The target is the NAD(P)H-dependent nitrite reductase small subunit from Pseudomonadota.

Target sequence: MDEAWIKVCDVSKLKPDTVFAAETGDRMIAIFLVEDRYFATENVCPHAYALLSDGWLGGKEIECPLHGARFDIETGALIEGPAECGLKTYPVRVEGEDVQCLIPN

Starting nanobody, numbered sequentially: QLQLVESGGGLVQAGGSMRLSCAASGFSSNYGMGWHRQAPGKQRELVAKIYDDYTEYDDSVKGRFTISRDNTKNTVYLQMNSLKVEDTAVYYCAAREKEDGVTRTYWGQGTQVTVSS

Structure prediction before any mutation:
């Protein structure tokens, strides 16, 4: 079970209270900067094909734009809505100018 | 410079109607606007959204609420008819901006809607 730190964006890409739609390989990842902390989740809503990065970000909660499922971005927990599970999350770190996520190989 | 100014909330009897307004200024681009609400002890929920001519509603308000936009005034409205006590909540206007793959959400201060039986 190998994991690797993969660059997903430059530090300069993210502003406070934003979400960035990152792609690395065949994965779609949402990168958040909230309260001076970085978070990463899968970017595809588990309920239906929609991007969480196109949703409504409020505090540490992201709401899917299609059917309104809402998730905690730190834990991935489903807060409320039509989804049956939470989000996969990834550890995030900053190395120099790079935002990196720890992603299974 | 980016502002969302909400108006129109207040007290209304069940079965009544109320119209909320949200004026947006200072936005350079807009990916969509919507109304959310948060009832006491409940989680915030999307009520209605609009971008271009596309509208979508939460099932609990379909047929009773109508979202609309006046592009000449950059204002979004929520017409609420046949109000129920369950509609009592703080209603928030929200807007999204998207640039170069990055999305930011802006929230208004909220306006109280109280529906009495």
């Amino acid at each position: 079970m190998d994991e690797a730190w993969i660059k997903v964006c430059d530090v300069s890409k993210l502003k406070p209270d934003t979400v960035f739609a990152a792609e690395t390989g065949d994965r779609m990842i949402a990168i958040f900067l909230v309260e001076d902390r970085y978070f990463a989740t899968e970017n595809v809503c588990p309920h239906a094909y929609a991007l969480l990065s196109d949703g409504w970000l409020g505090g540490k909660e992201i709401e899917c734009p299609l059917h309104g499922a809402r998730f905690d971005i730190e834990t991935g927990a489903l807060i409320e809505g039509p989804a049956e599970c939470g989000l996969k999350t990834y550890p995030v770190r900053v190395e120099g100018e790079d935002v990196q996520c720890l992603i299974p190989n | 410079q980016l502002q969302l100014v909400e108006s129109g909330g207040g007290l209304v009897q069940a079965g009544g109607s109320m119209r909320l307004s949200c004026a947006a200024s200072g936005f350079s681009s807009n990916y969509g606007m919507g109304w959310h609400r948060q009832a006491p002890g409940k989680q915030r929920e999307l009520v209605a959204k609009i971008y271009d001519d596309y509208t979508e509603y939460d099932d609990s308000v379909k047929g009773r609420f109508t979202i609309s936009r006046d592009n000449t005034k950059n204002t979004v409205y929520l017409q609420m008819n046949s109000l129920k006590v369950e509609d009592t909540a703080v209603y928030y206007c929200a807007a999204r901006e998207k640039e170069d793959g990055v999305t930011r959400t802006y929230w208004g201060q909220g306006t109280q809607v109280t529906v009495s039986s």

All structures and binding effects here come from computation, and none is measured.

## Round 1: G32T + R96K

The binder's Gly32, in CDR1, grazes target Trp56. Its Arg96, in CDR3, rests against that ring and hydrogen-bonds to the target's Asp54 backbone. Does G32T + R96K retain less predicted affinity than the starting design?

Prediction: No, it holds more, and both swaps carry forward.

Lys96 keeps arginine's contacts, while Thr32 and framework Leu46 now lie against Trp56. Framework Gln43 reaches target Glu80, though its neighbor Arg44 loses a hydrogen bond. Fuller burial of the tryptophan may explain the gain.

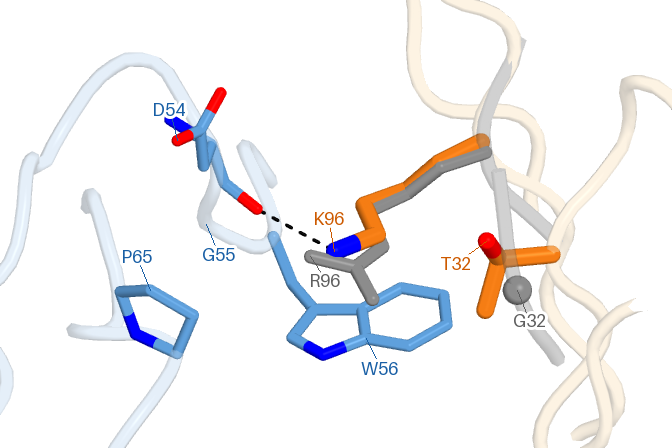
R96K and G32T near target Asp54 and Trp56, with old side chains gray, new ones orange and target residues blue. Each close-up shows one of several predicted models, with close polar atoms joined by dashes; only those that persist from model to model count as bonds in the text.

## Round 2: T32E + K96E + T105R

Binder Thr32, Lys96 and CDR3's Thr105 all touch target Trp56, and Thr105 also hydrogen-bonds to the target's Leu57 backbone. How should these swaps affect predicted binding?

Prediction: Negative, strongly so.

No reliable complex emerges. New charges around an aromatic ring are probably costly to bury.

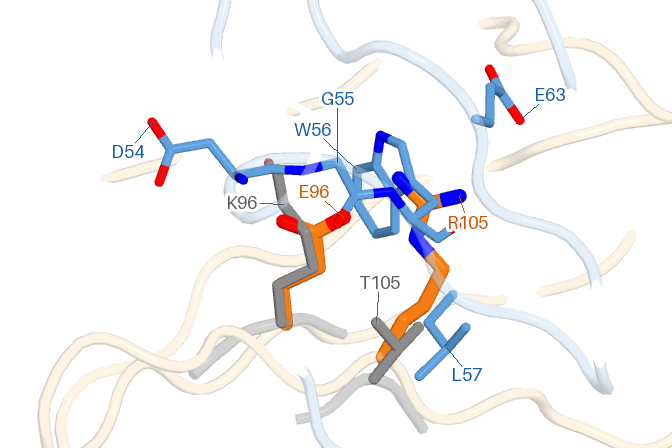
T105R and K96E overlaid on the earlier pose, near target Asp54, Trp56 and Leu57.

## Round 3: V102T + R104K + T105H

In CDR3, Val102 nestles among target Lys13, Thr18 and Phe20, Arg104 bonds to the target's Pro16 backbone, and Thr105 holds target Leu57. Would you expect these swaps to improve or spoil binding?

Prediction: They spoil it badly.

The binder cannot be placed with confidence, so no contacts explain the loss.

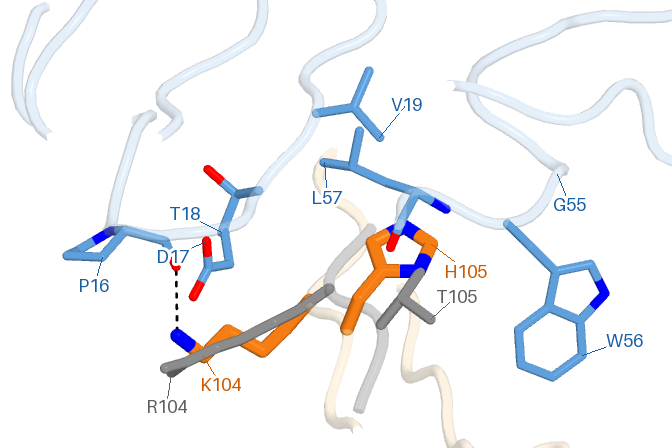
T105H and R104K near target Pro16, Thr18, Trp56 and Leu57.

## Round 4: G34D + A94Y + R104T

CDR1's Gly34 skims target Trp56, CDR3's Ala94 presses against it, and binder Arg104 meets target Pro16 and Thr18. Is modelled binding preserved, improved or reduced?

Prediction: Greatly reduced.

The pose becomes uncertain. The two small residues may leave room for the tryptophan that aspartate and tyrosine would take away.

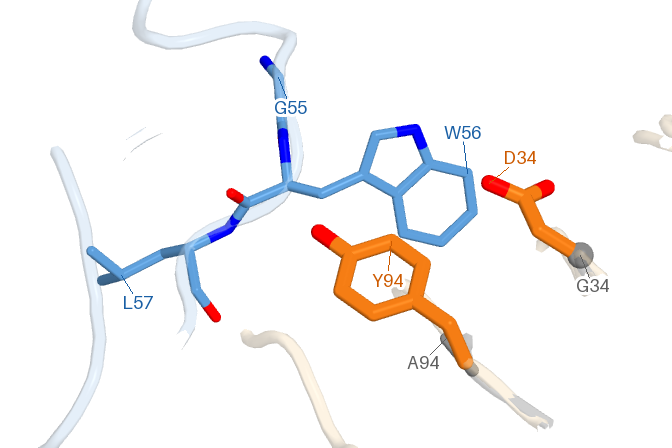
A94Y and G34D overlaid on the earlier pose, beside target Trp56.

## Round 5: K96E + G101N + R104H

Along CDR3, Lys96, Gly101 and Arg104 hydrogen-bond to the target backbone at Asp54, Ala21 and Pro16, respectively. Does this variant retain less predicted affinity than the best design so far?

Prediction: Yes, it retains less.

Asn101 adds contacts with target Phe20 and Ala21, and His104 with target Asp17. However, Glu96 cannot donate lysine's hydrogen bond, and binder Val102 leaves target Lys13. Those losses, with a negative charge near Asp54, plausibly outweigh the additions.

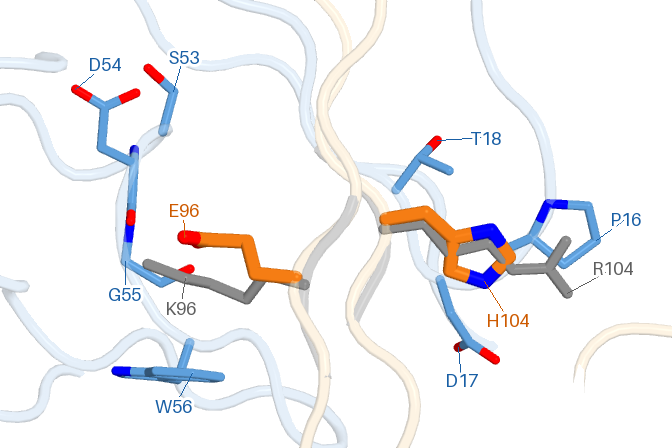
K96E and R104H near target Pro16, Asp17, Asp54 and Trp56.

## Round 6: M33V + G34L + G101E

CDR1's Met33 and Gly34 only brush target Trp56, while binder Gly101 pairs backbones with target Ala21. What is the computed effect on binding, in brief?

Prediction: Sharply negative.

No dependable pose is found. Either glycine may occupy a place that suits a larger, less flexible residue poorly.

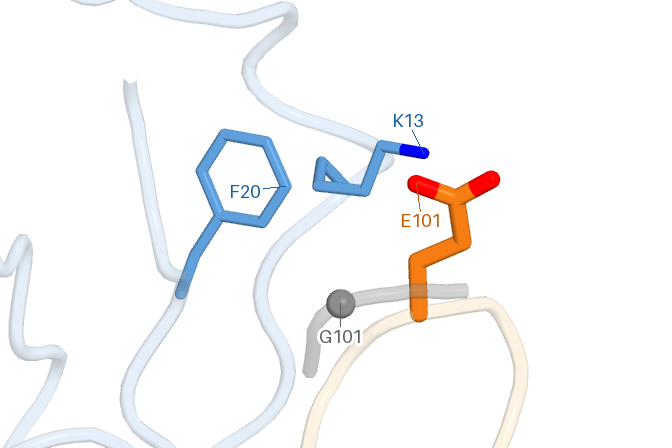
G101E overlaid on the earlier pose, near target Lys13 and Phe20.

## Round 7: A95G + K98S + R104K

In CDR3, Ala95 hardly reaches target Trp56, Lys98 forms a salt bridge with target Asp54, and Arg104 meets target Pro16 and Thr18. Do these swaps tend to improve or spoil predicted binding?

Prediction: They seem to do neither, and are not kept.

Lys104 reproduces arginine's contacts and Gly95 stays marginal. Ser98 gives up the salt bridge, which suggests that it is dispensable here.

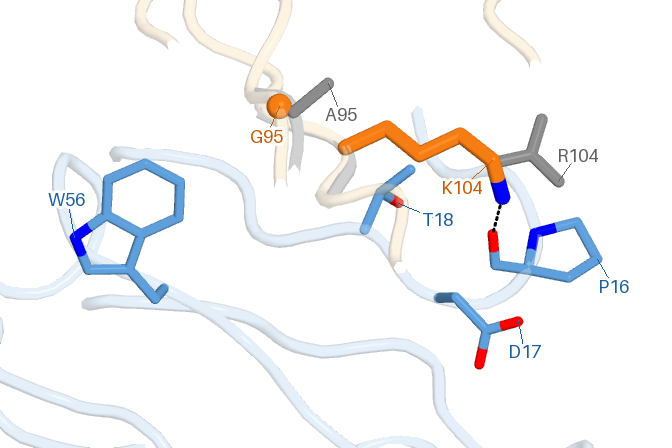
R104K and A95G near target Pro16, Thr18 and Trp56.

## Round 8: G101I + T105S

Binder Gly101 bonds to target Ala21, and binder Thr105 lies against target Trp56 and Leu57. Following these swaps, is predicted binding preserved, improved or reduced?

Prediction: Reduced, by a wide margin.

Ser105 keeps the hydrogen bond to Leu57 but, lacking threonine's methyl group, loses Trp56. Ile101 gains target Phe20, while binder Leu46 and Val102 slip off target Trp56 and Lys13, respectively. Looser packing is a likely cause.

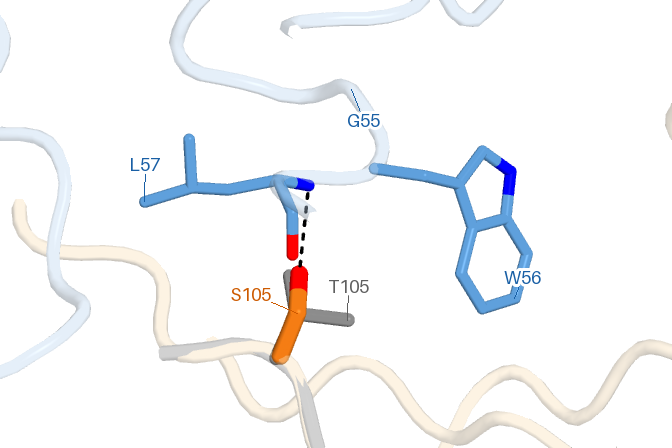
T105S beside target Trp56 and Leu57.

## Round 9: R104K + T105R

Binder Arg104 and Thr105 hydrogen-bond to the target backbone at Pro16 and Leu57. Is this variant expected to retain less affinity than the best design so far?

Prediction: Yes, far less.

There is no trustworthy pose. Since R104K is tolerated in round 7, suspicion falls on the long, charged arginine replacing compact Thr105.

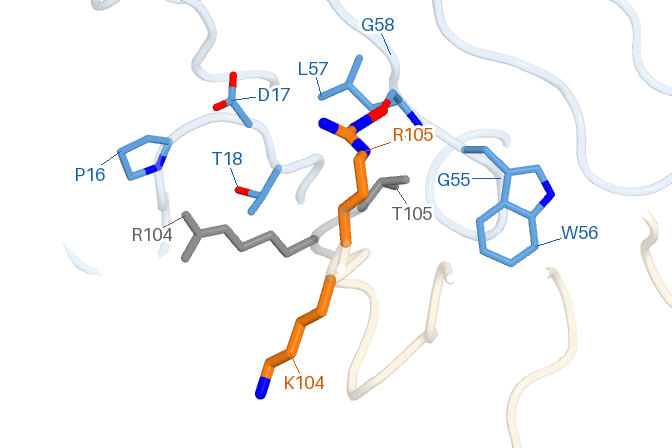
T105R and R104K near target Pro16, Thr18, Trp56 and Leu57.

## Round 10: G34I + D100E + T103K

Binder Gly34 borders target Trp56. In CDR3, Asp100 forms a salt bridge with target Lys13, and Thr103 bonds to the target backbone at Val19 and Ser53. What is the predicted effect on binding?

Prediction: Negative, and severely so.

The complex is too uncertain to read. Crowding by Ile34 would fit rounds 4 and 6, though Lys103 may also fit poorly.

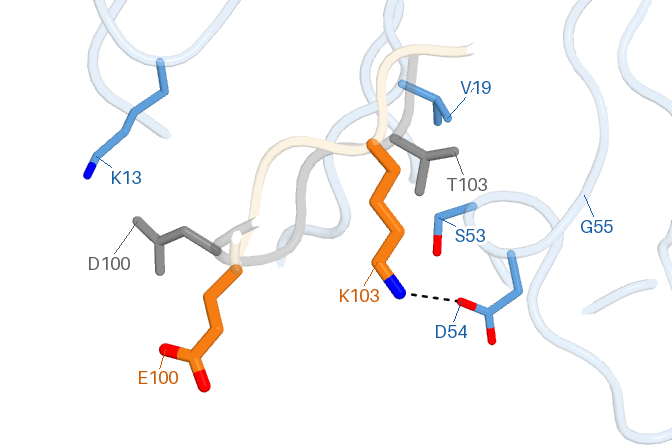
T103K and D100E near target Lys13, Val19 and Ser53.

## Round 11: T32K + K98H + G101P

Binder Thr32, Lys98 and Gly101 engage target Trp56, Asp54 and Ala21, respectively. Can you say whether these swaps improve or spoil modelled binding?

Prediction: They spoil it considerably.

Pro101 keeps the backbone bond and touches target Phe20, but His98 loses the salt bridge. Lys32 scarcely reaches Trp56, and binder Leu46 lets go of it. Given round 7, uncovering the ring or stiffening the loop probably matters more than the bridge.

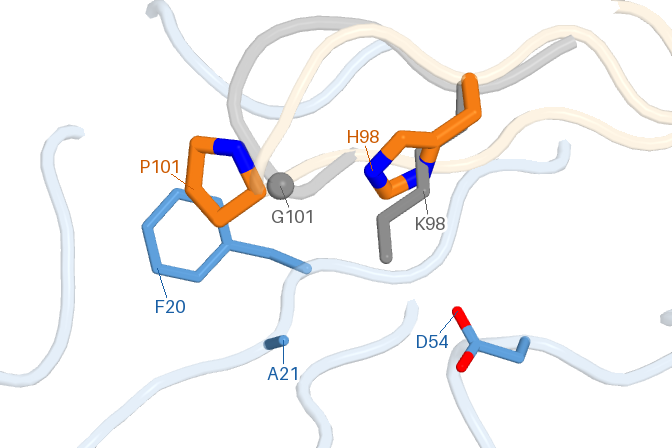
G101P and K98H near target Phe20, Ala21 and Asp54.

## Round 12: E56D + R104K

The binder's Glu56, in CDR2, has no lasting target contact, while its Arg104 meets target Pro16 and Thr18. Is computed binding preserved, improved or reduced?

Prediction: Preserved, and the round 1 design stays.

Asp56 makes no lasting contact either, and Lys104 keeps both partners. With charges and contacts conserved, the interface apparently notices little.

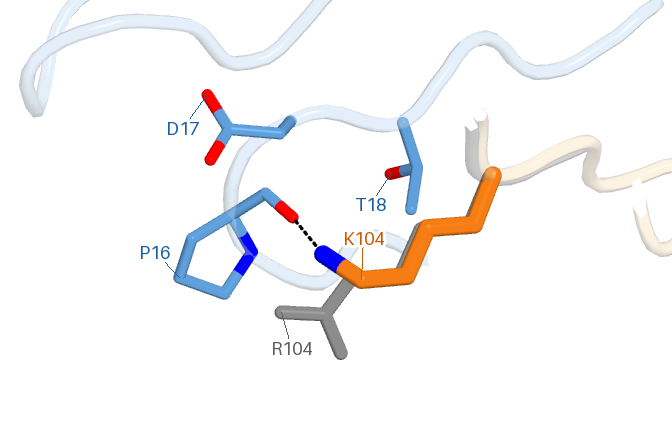
R104K beside target Pro16, Asp17 and Thr18.

## Round 13: K49I + A94F + V102M

CDR2's Lys49 grazes target Trp56 and Pro65. Binder Ala94 abuts that tryptophan, and binder Val102 sits among target Lys13, Thr18 and Phe20. Does the variant hold less predicted affinity than the best design so far?

Prediction: Yes, much less.

No convincing pose results. As in round 4, an aromatic ring at binder position 94 may collide with Trp56, although the other swaps could contribute.

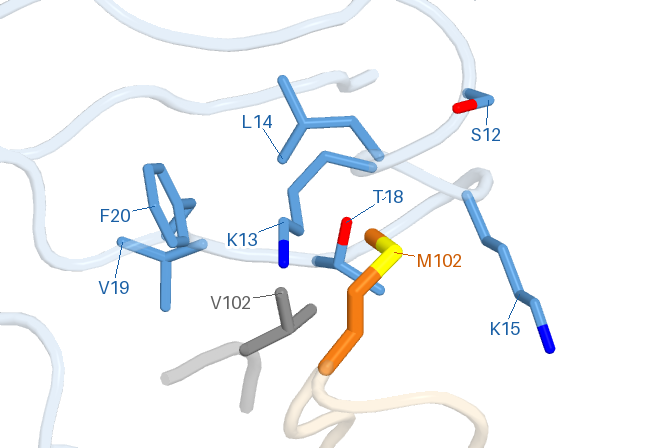
V102M overlaid on the earlier pose, among target Lys13, Thr18 and Phe20.

## Round 14: V102T + T105H

Binder Val102 offers a nonpolar surface to target Phe20, and binder Thr105 fits against target Trp56 and Leu57. Which word describes the expected effect on binding?

Prediction: Negative.

Thr102 bonds to the target's Lys13 backbone but leaves Phe20. His105 adds bonds to target Asp17 and Gly55, while binder Thr103 loses its bond to target Ser53. Extra hydrogen bonds apparently cannot replace the original fit. Round 3 differs only by R104K and fares worse still, so that swap is not harmless everywhere.

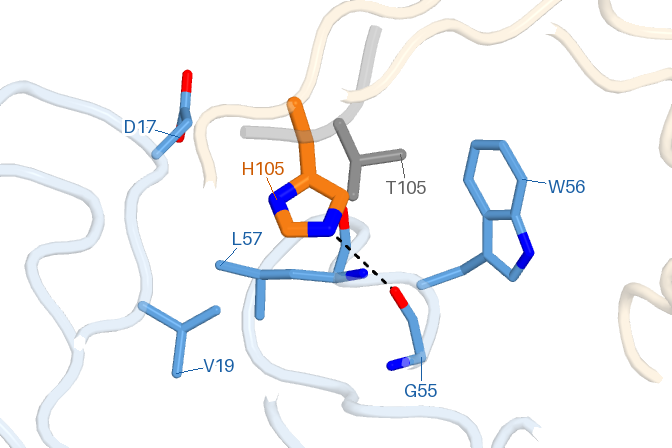
T105H among target Asp17, Gly55, Trp56 and Leu57.

## Round 15: K98Y + T103S

Binder Lys98 pairs with target Asp54, and binder Thr103 bonds to target Val19 and Ser53. Are these swaps predicted to improve or spoil binding?

Prediction: They tend to spoil it.

Tyr98 finds no stable partner, and Ser103 keeps only the backbone bond to Val19. Threonine's branch may help aim its hydroxyl at Ser53, something serine would do less well.

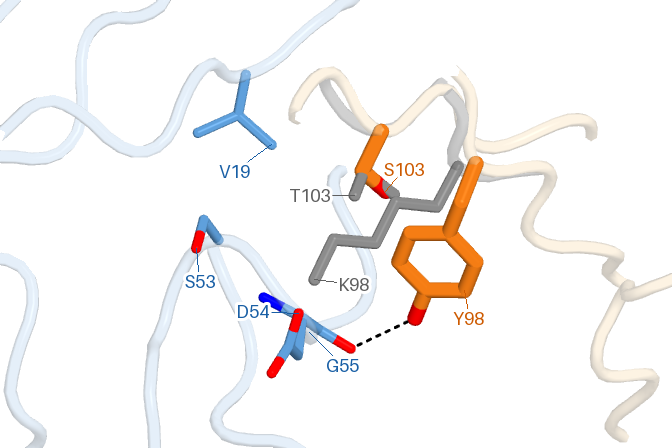
T103S and K98Y near target Val19, Ser53 and Asp54.

## Round 16: M33V + Y51R + R104K

Binder Met33 skims target Trp56, CDR2's Tyr51 has no lasting contact, and binder Arg104 meets target Pro16 and Thr18. Is predicted binding preserved, improved or reduced?

Prediction: Improved, and all three swaps carry forward.

The new residues behave much like the old, while framework Arg44 regains its backbone hydrogen bond to target Arg70. The contacts do not clearly explain the gain, and an indirect effect of Val33 or Arg51 is possible.

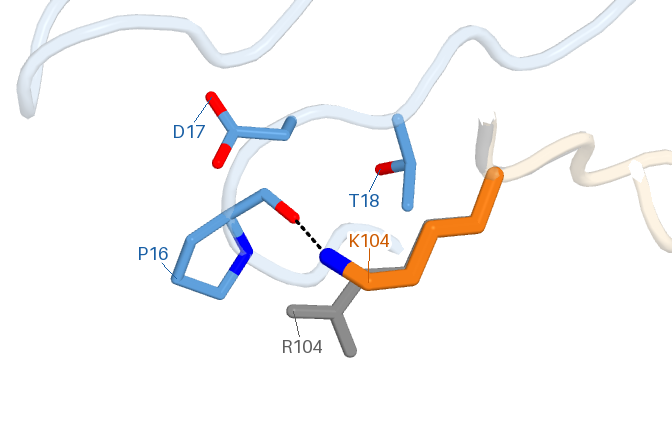
R104K next to target Pro16, Asp17 and Thr18.

## Round 17: T32A + T105V

In the updated binder, Thr32 leans on target Trp56, and Thr105 touches and hydrogen-bonds to target Leu57. Does the variant retain less computed affinity than the best design so far?

Prediction: Yes, a great deal less.

Ala32 hardly reaches the ring. Val105 touches both Trp56 and Leu57 but loses the hydrogen bond. Valine has threonine's shape without its hydroxyl, so that group may matter, as may the packing lost at position 32.

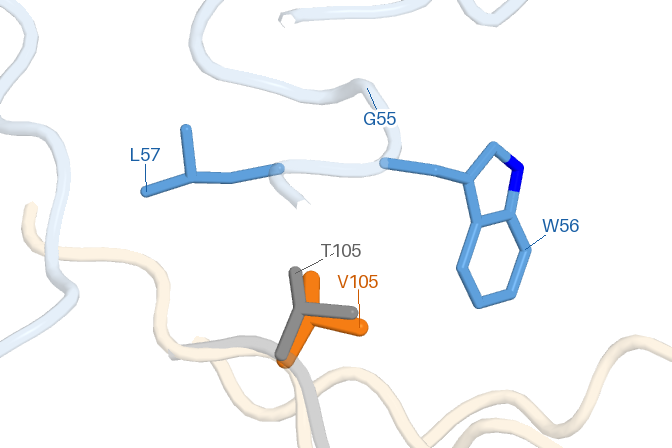
T105V beside target Trp56 and Leu57.

## Round 18: A95M + T103Y

Binder Ala95 lies at the fringe of target Trp56, and binder Thr103 bonds to target Val19 and Ser53. What is the effect on modelled binding?

Prediction: Negative.

Met95 stays peripheral. Tyr103 spreads over target Val19, Ser53 and Asp54 but drops the Ser53 bond. The Asp54 salt bridge shifts from binder Lys98 to Lys96, and framework Gln43 and Arg44 lose contacts, suggesting that the added bulk nudges the binder aside.

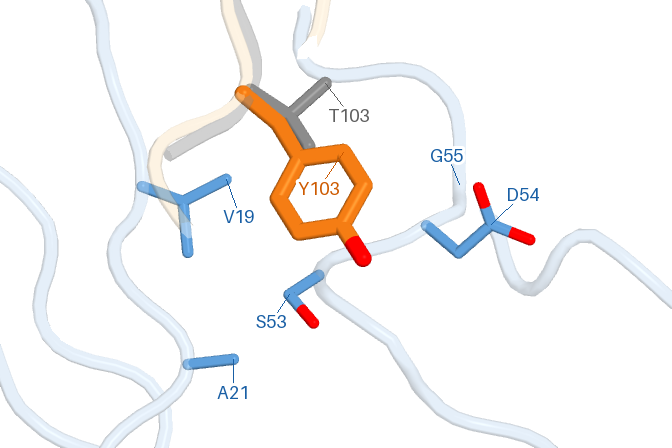
T103Y against target Val19, Ser53 and Asp54.

## What the target wants

The best design overall is that of round 16, carrying G32T + M33V + Y51R + R96K + R104K. It is predicted to bind far better than the start.

Final sequence: QLQLVESGGGLVQAGGSMRLSCAASGFSSNYTVGWHRQAPGKQRELVAKIRDDYTEYDDSVKGRFTISRDNTKNTVYLQMNSLKVEDTAVYYCAAKEKEDGVTKTYWGQGTQVTVSS

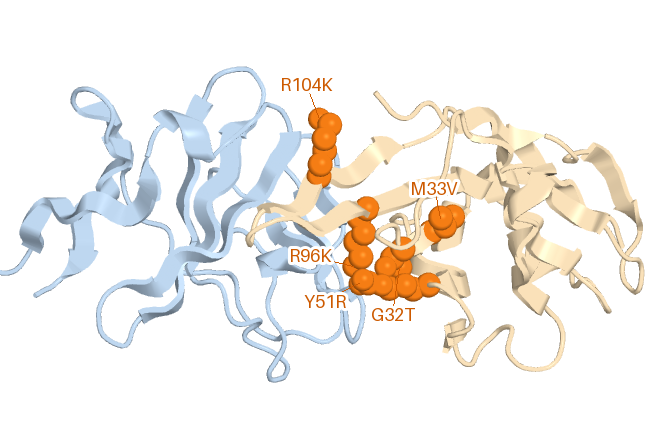
The final complex, with the target pale blue, the binder pale orange and side chains changed from the start as orange spheres.

Because swaps always come in groups, each position's preference is an inference. The predictions favor a snug enclosure of target Trp56 by binder Thr32, His36, Leu46, Lys49, Ala94, Lys96 and Trp107. They favor keeping binder Gly34 and Ala94 small, with a positive hydrogen-bond donor at 96 for the target's Asp54 backbone.

Along CDR3, they favor glycine at 101, compact nonpolar valine at 102 against target Phe20, and threonines at 103 and 105, whose small branched side chains offer hydroxyls to the target backbone. Binder position 104 can take arginine or lysine when its neighbors are intact, and the salt bridge from 98 appears optional. Framework Gln43 and Arg44 add a patch around target Arg70.

The predictions disfavor crowding the tryptophan, placing acids beside it, or replacing either of those threonines, even when the replacement brings more contacts.